# Mutating a nanobody against an NgoFVII B3-like domain

The target is the restriction endonuclease type II NgoFVII C-terminal B3-like DNA-binding domain-containing protein from Pasteurellaceae.

Target sequence: MGQIEQTLLDENGELPQRSGLNWGQRDGREPNQAYIKISSTNYGFFPRDTQFKIITEDGYSFICSIAQENGKAIHTPNDNSEFGRYFREKLGIPLGAPIKTSDLIKYGRTSIHFYKINSNIYKMKF

Starting nanobody (numbered sequentially, like the target): EVQLVESGGGLVQAGGSLRLSCVASGITISGHQMAWYRQPPGNERDWVATILQGKLYYADSVKGRFTVSRDNAKNTLYLQMNSLEPEDTATYYCWDAGSFIWGQGTLVTVSS

This is the structural model for those sequences.
Amino acid sequence: MGQIEQTLLDENGELPQRSGLNWGQRDGREPNQAYIKISSTNYGFFPRDTQFKIITEDGYSFICSIAQENGKAIHTPNDNSEFGRYFREKLGIPLGAPIKTSDLIKYGRTSIHFYKINSNIYKMKF
Amino acid sequence: EVQLVESGGGLVQAGGSLRLSCVASGITISGHQMAWYRQPPGNERDWVATILQGKLYYADSVKGRFTVSRDNAKNTLYLQMNSLEPEDTATYYCWDAGSFIWGQGTLVTVSS
Repeated sequence: MGQIEQTLLDENGELPQRSGLNWGQRDGREPNQAYIKISSTNYGFFPRDTQFKIITEDGYSFICSIAQENGKAIHTPNDNSEFGRYFREKLGIPLGAPIKTSDLIKYGRTSIHFYKINSNIYKMKF
Repeated sequence: EVQLVESGGGLVQAGGSLRLSCVASGITISGHQMAWYRQPPGNERDWVATILQGKLYYADSVKGRFTVSRDNAKNTLYLQMNSLEPEDTATYYCWDAGSFIWGQGTLVTVSS
């Protein structure tokens, strides 16, 4: 039915250092806190005002919602660090450490693919 | 069905050159993030080079010696390998992030 590709990079081709996957790198935050920014062209892909599940091929499951205070972002409201730990583990980066653009380049992906399974369940490939 | 097929590997003496090709079928690779990786005998797969949004990235061990490029008209990714060293001996794999597909690999052996 639908799939989108959502880049993790900003308009300059760089991973943001203090937002998105690096949200926790801001002063006073738990260092693994993260969200996934969704571009305006992809915003309608996910349901608003409800929770939904994202599953991965490697066996992870996330309860997610679209956060208004970050605008167009996917959050894990039960534990804001779930994405941050997942992506650091996939990238081979120590928990709590900043993620760099070069880490994504060496990994082989700078975008996430999302697939709609049904109205409440989505698949993420990274 | 999407396929990536590498070719151009072989035996070469140290100091020599090879050009690897990765021909894609079943997709158009223009604009995709694509990369070369290599797996030395008995070792893990290592990143070599990436093309992404008009930018080229290289592992430190190959900078200045290897060049990644893409010919969209031929739907082919290339790796030009110059000044080859025995440490470059590996099976080289093409990766397309746009389709999540690896090629089958092509063996490069660099003799001293």

All structures and outcomes here are computed predictions, untested by experiment.

## Step 1: G98N

G98N, in CDR3, leaves predicted binding essentially unchanged. Glycine only grazes target H113, and asparagine grazes H113 and E5 without forming a hydrogen bond. The starting design remains the baseline.

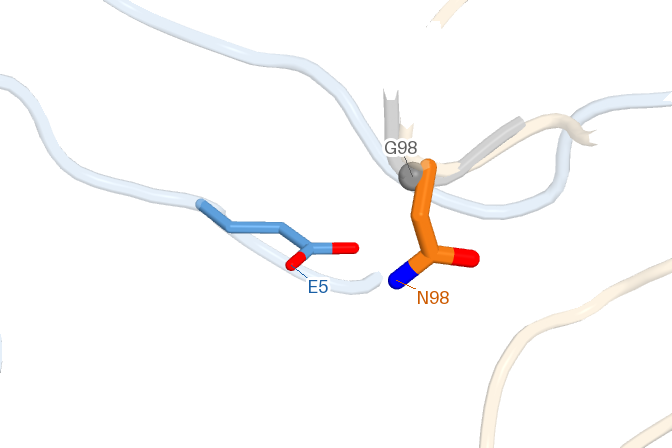
G98N near target E5, with the old side chain gray, the new one orange and target residues blue. These views use one predicted model apiece and draw its polar contacts as dashes; the text goes by what most predictions agree on, which may be fewer bonds.

## Step 2: L52F

With L52F in CDR2, predicted affinity decreases. Leucine packs against target T110, whereas phenylalanine lies against target G28, R29, E30 and P31 in a different binding pose. The ring may be too bulky for the original site, and it is not kept.

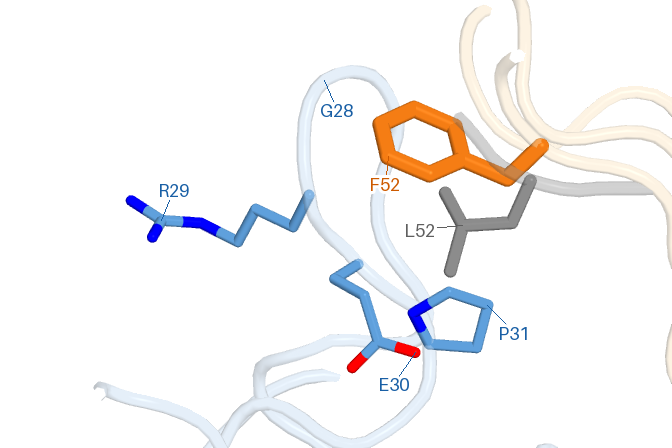
L52F with target G28, R29, E30 and P31, the old binder overlaid on the new pose.

## Step 3: Y57L, W95E, A97Y

Combining Y57L in CDR2 with W95E and A97Y in CDR3 sharply reduces predicted binding, and no reliable complex emerges. In the baseline, Y57 rests on target I105, while W95 hydrogen-bonds to the target's G108 backbone and lies against R109. Losing these aromatics could be costly, as could placing tyrosine where A97 skims G108 and R109. All three mutations are dropped.

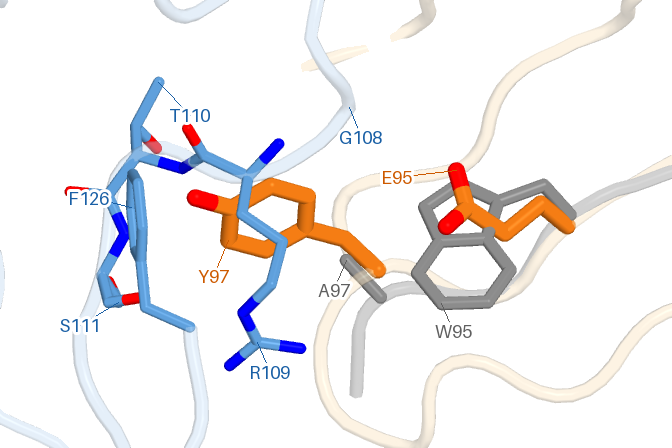
A97Y and W95E overlaid on the earlier pose, near target G108, R109 and T110.

## Step 4: G98P

Predicted binding is improved by G98P. Proline only brushes target R109 and H113, so direct contact explains little. It may instead stiffen CDR3 in a useful shape, and neighboring A97 now makes a backbone hydrogen bond to target R109. This variant becomes the baseline.

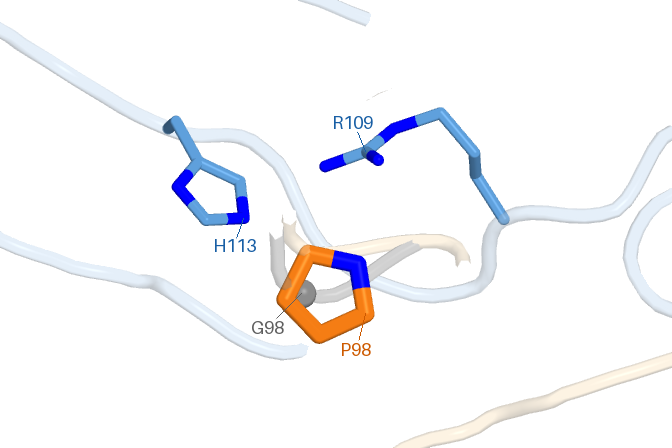
G98P beside target R109 and H113.

## Step 5: L52V, Y57K, P98N

L52V, Y57K and P98N together cause a large decrease in predicted affinity, leaving the pose uncertain. L52 has only light target contacts in this baseline. Y57K puts a charge where a ring covered hydrophobic target I105, and P98N undoes the proline. Either could contribute, and the baseline stands.

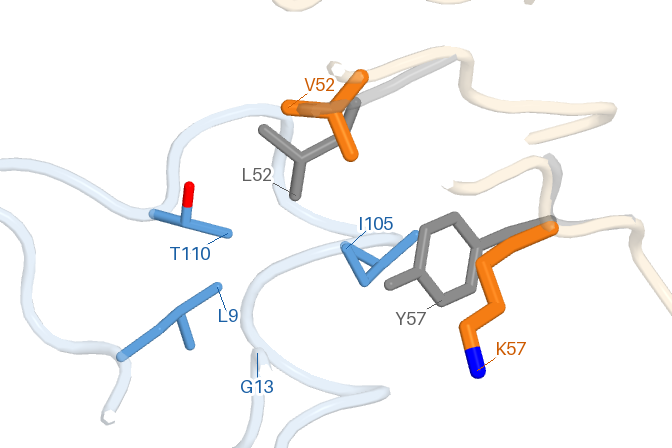
Y57K and L52V overlaid on the earlier pose, near target L9, I105 and T110.

## Step 6: H32R, Q53R, S99E

H32R, Q53R and S99E, one in each CDR, greatly reduce predicted binding and are discarded. The nanobody can no longer be placed reliably. None of the original residues touches the target consistently, so lost contacts do not explain the result.

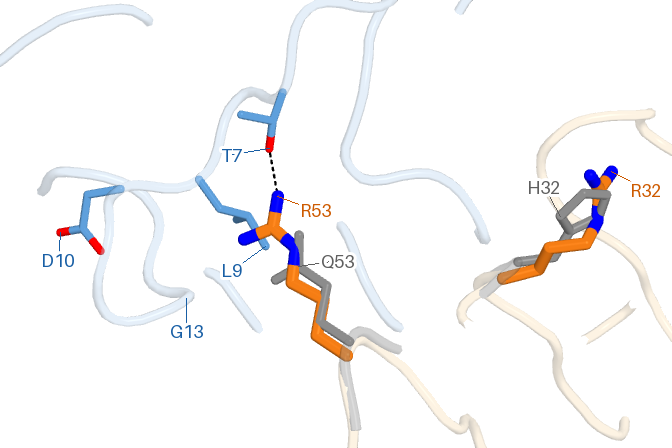
Q53R and H32R with target T7, L9, D10 and G13.

## Step 7: A97K

For A97K alone, predicted affinity decreases steeply, with no dependable pose. A97 sits close enough to hydrogen-bond to target R109 through its backbone. A long, positive lysine could crowd this spot or be repelled by the arginine, so alanine stays.

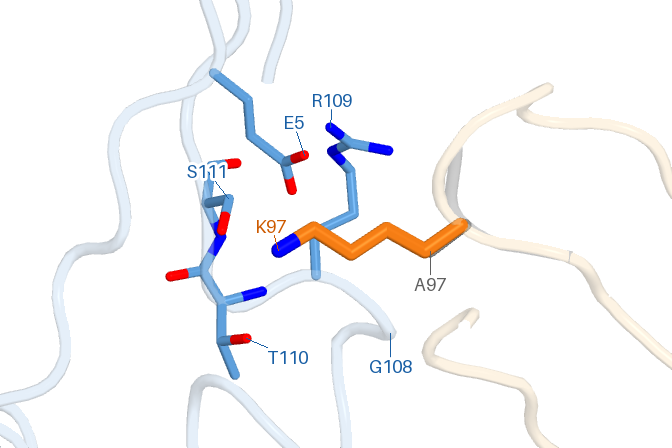
A97K overlaid on the earlier pose, near target G108, R109 and T110.

## Step 8: A97S

A97S leaves predicted binding about the same. Alanine's backbone hydrogen bond to target R109 gives way to a bond from serine to the target's G108 backbone. A small polar side chain seems to fit, but the baseline keeps A97.

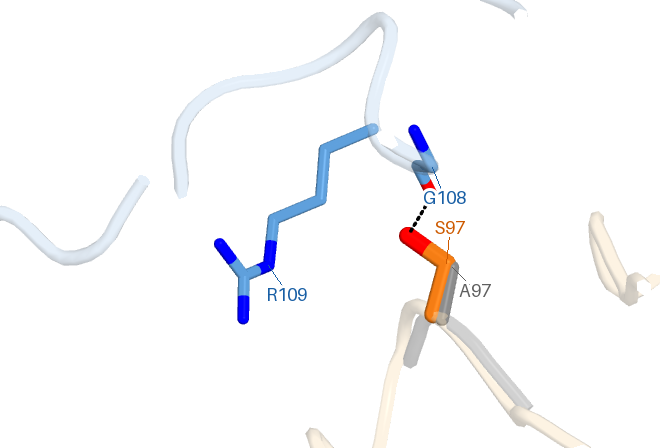
A97S beside target G108 and R109.

## Step 9: L52H, A97G, F100H

Predicted binding is strongly reduced by L52H, A97G and F100H, and the binding mode is unresolved. Baseline F100, in CDR3, lies against target R109, H113 and K125. Histidine offers a smaller, more polar ring, while glycine may loosen the loop. The effects cannot be separated, and none of these mutations is kept.

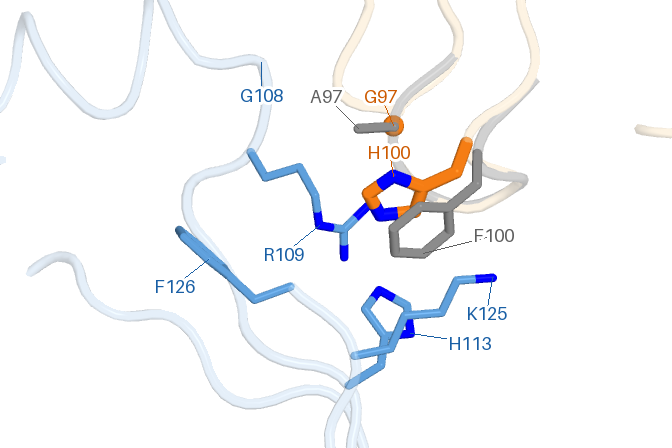
F100H and A97G overlaid on the earlier pose, near target R109, H113 and K125.

## Step 10: T50I, L52Y, P98V

With T50I, L52Y and P98V, predicted affinity decreases substantially and no trustworthy pose remains. T50, in CDR2, normally sits against target I105. Isoleucine might suit that neighbor, but any benefit could be masked by the ring at 52 or the missing proline. The baseline is retained.

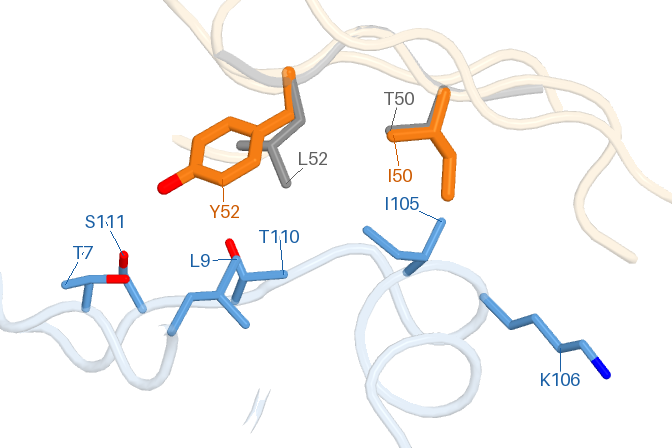
L52Y and T50I overlaid on the earlier pose, near target L9, I105 and T110.

## Step 11: L52R, A97I, F100V

L52R, A97I and F100V also greatly reduce predicted binding, without a well-defined complex. They put a charge near target L9 and I105, add bulk beside R109 and remove the ring against R109, H113 and K125. Any of these could be responsible, and the set is dropped.

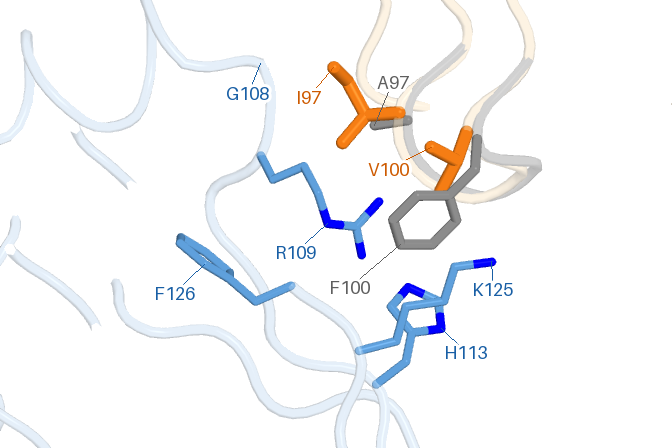
F100V and A97I overlaid on the earlier pose, near target G108, R109 and K125.

## Step 12: F100R

F100R by itself brings a large decrease in predicted affinity, and the pose becomes unreliable. An aromatic face can rest along target R109 and K125 and interact with their positive charges, whereas arginine would probably repel them. F100 stays in the baseline.

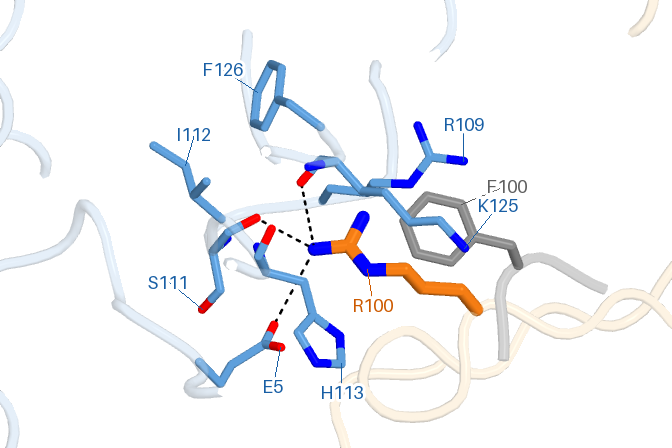
F100R with target R109, H113 and K125.

## Step 13: L52Y, A97G, F100G

Under L52Y, A97G and F100G, predicted binding is severely reduced, with no credible placement. The glycines strip away side chains beside target R109 and may make CDR3 floppy. Tyrosine at 52 could also interfere, as phenylalanine appeared to. Nothing is carried forward.

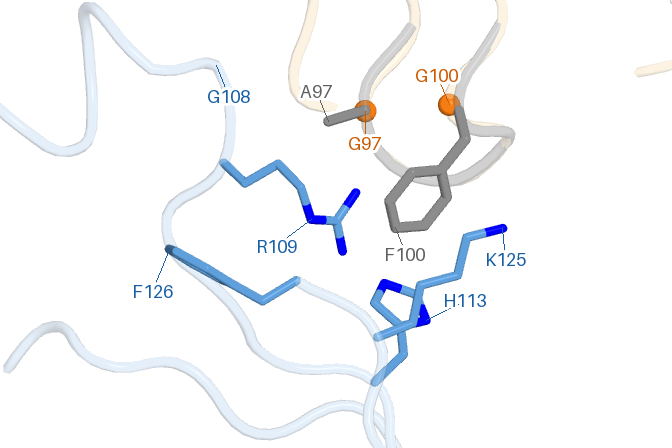
F100G and A97G overlaid on the earlier pose, near target R109, H113 and K125.

## Step 14: T28N, K55R, P98R

T28N in CDR1, K55R in CDR2 and P98R sharply decrease predicted affinity. Position 28 still lacks a stable contact, R55 keeps lysine's hydrogen bond to the target's N12 backbone, and R98 gains a salt bridge to target E5. These contacts do not explain the decrease, though losing proline's rigidity might contribute. The baseline holds.

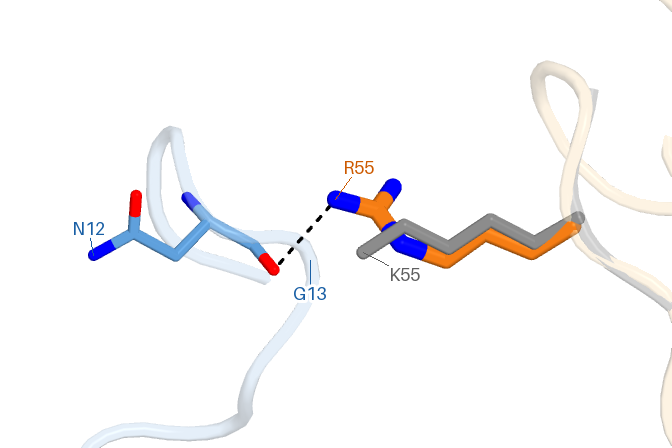
K55R beside target N12 and G13.

## Step 15: L52V, Y57W, F100Y

Predicted affinity increases with L52V, Y57W and F100Y, which enter the baseline together. V52 lightly touches target I105 and T110, losing leucine's slight contact with L9. The broader W57 ring covers target T101 as well as I105. Y100 no longer packs against target H113, but still lies along R109 and K125 and adds a hydrogen bond to R109.

Elsewhere, binder Q53 settles against target L9 and binder K55 forms a salt bridge with target E14, while framework Y37 loses its hydrogen bond to the target's Y107 backbone. No single mutation can be credited.

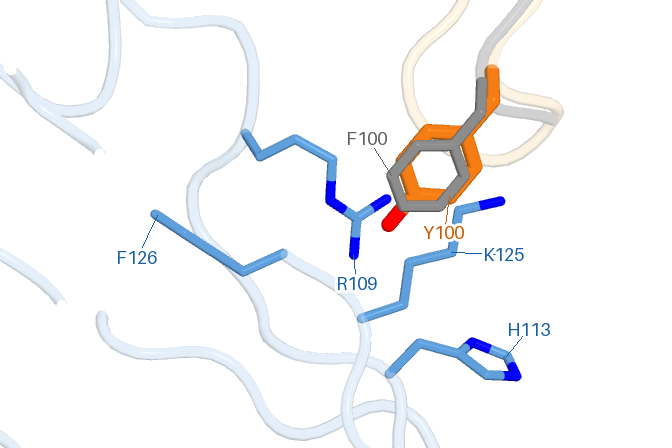
F100Y with target R109, H113 and K125.

## Step 16: W95Y

W95Y reduces predicted binding. Tryptophan hydrogen-bonds to the target's G108 backbone, presumably through its ring NH, while tyrosine only skims G108 and R109. Binder Y37 also loses its bond to the target's K106 backbone. New contacts, from binder Q53 to the target's D10 backbone and binder W57 to target S102, apparently do not compensate. W95 stays.

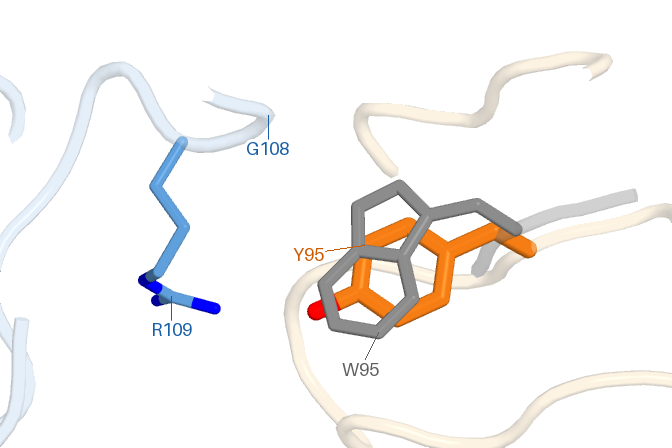
W95Y beside target G108 and R109.

## Step 17: Y100Q

After Y100Q, predicted affinity decreases greatly and the pose is uncertain. Glutamine can form hydrogen bonds but has no aromatic face to lay against target R109 and K125, suggesting that the ring matters. The baseline keeps Y100.

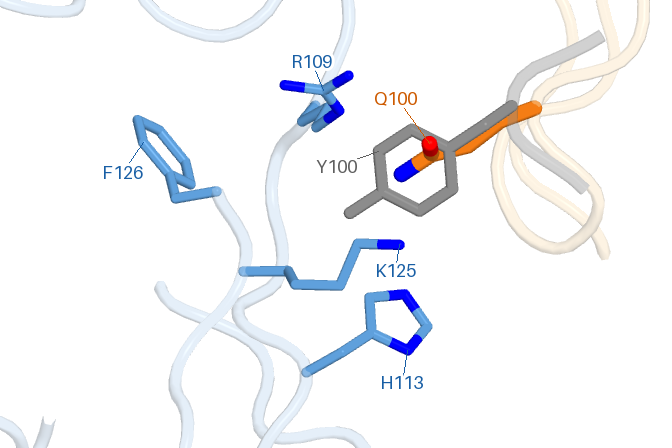
Y100Q with target R109, H113 and K125.

## What the predictions favor

The best design comes from step 15 and carries L52V, Y57W, G98P and F100Y. Its predicted binding is improved over the start, with moderate confidence in the modelled interface.

Final sequence: EVQLVESGGGLVQAGGSLRLSCVASGITISGHQMAWYRQPPGNERDWVATIVQGKLWYADSVKGRFTVSRDNAKNTLYLQMNSLEPEDTATYYCWDAPSYIWGQGTLVTVSS

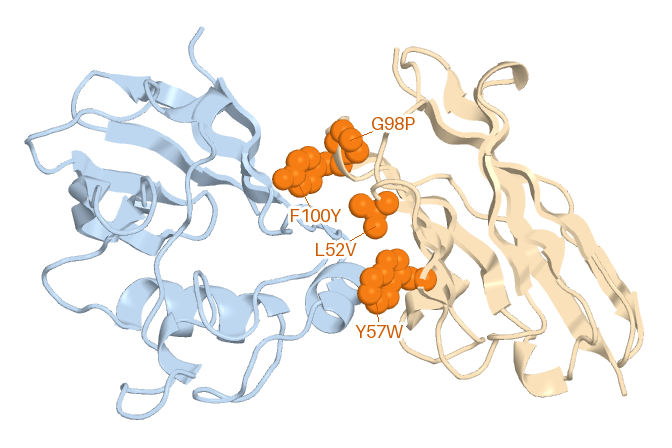
The final complex, with the target pale blue, the binder pale orange and mutated side chains as orange spheres.

The predictions favor hydrogen-bonding partners for the target backbone from K106 to T110, supplied by binder Q33, Y37 and W95. Binder W47, T50 and W57 cover target I105 on the adjoining helix, while Q53 and K55 reach the target loop at L9, N12 and E14. Of these binder residues, Q33, Y37 and W47 are never varied, and only W95 is mutated alone, with tryptophan preferred to tyrosine.

In CDR3, the predictions favor a small alanine or serine at 97, proline at 98, and tyrosine or phenylalanine at 100 against target R109 and K125. In CDR2, they favor a modest aliphatic residue at 52 and an aromatic at 57, though that evidence comes mostly from combined mutations. They argue against phenylalanine at 52, giving up the ring at 100, and placing positive charge at 97 or 100 beside target R109.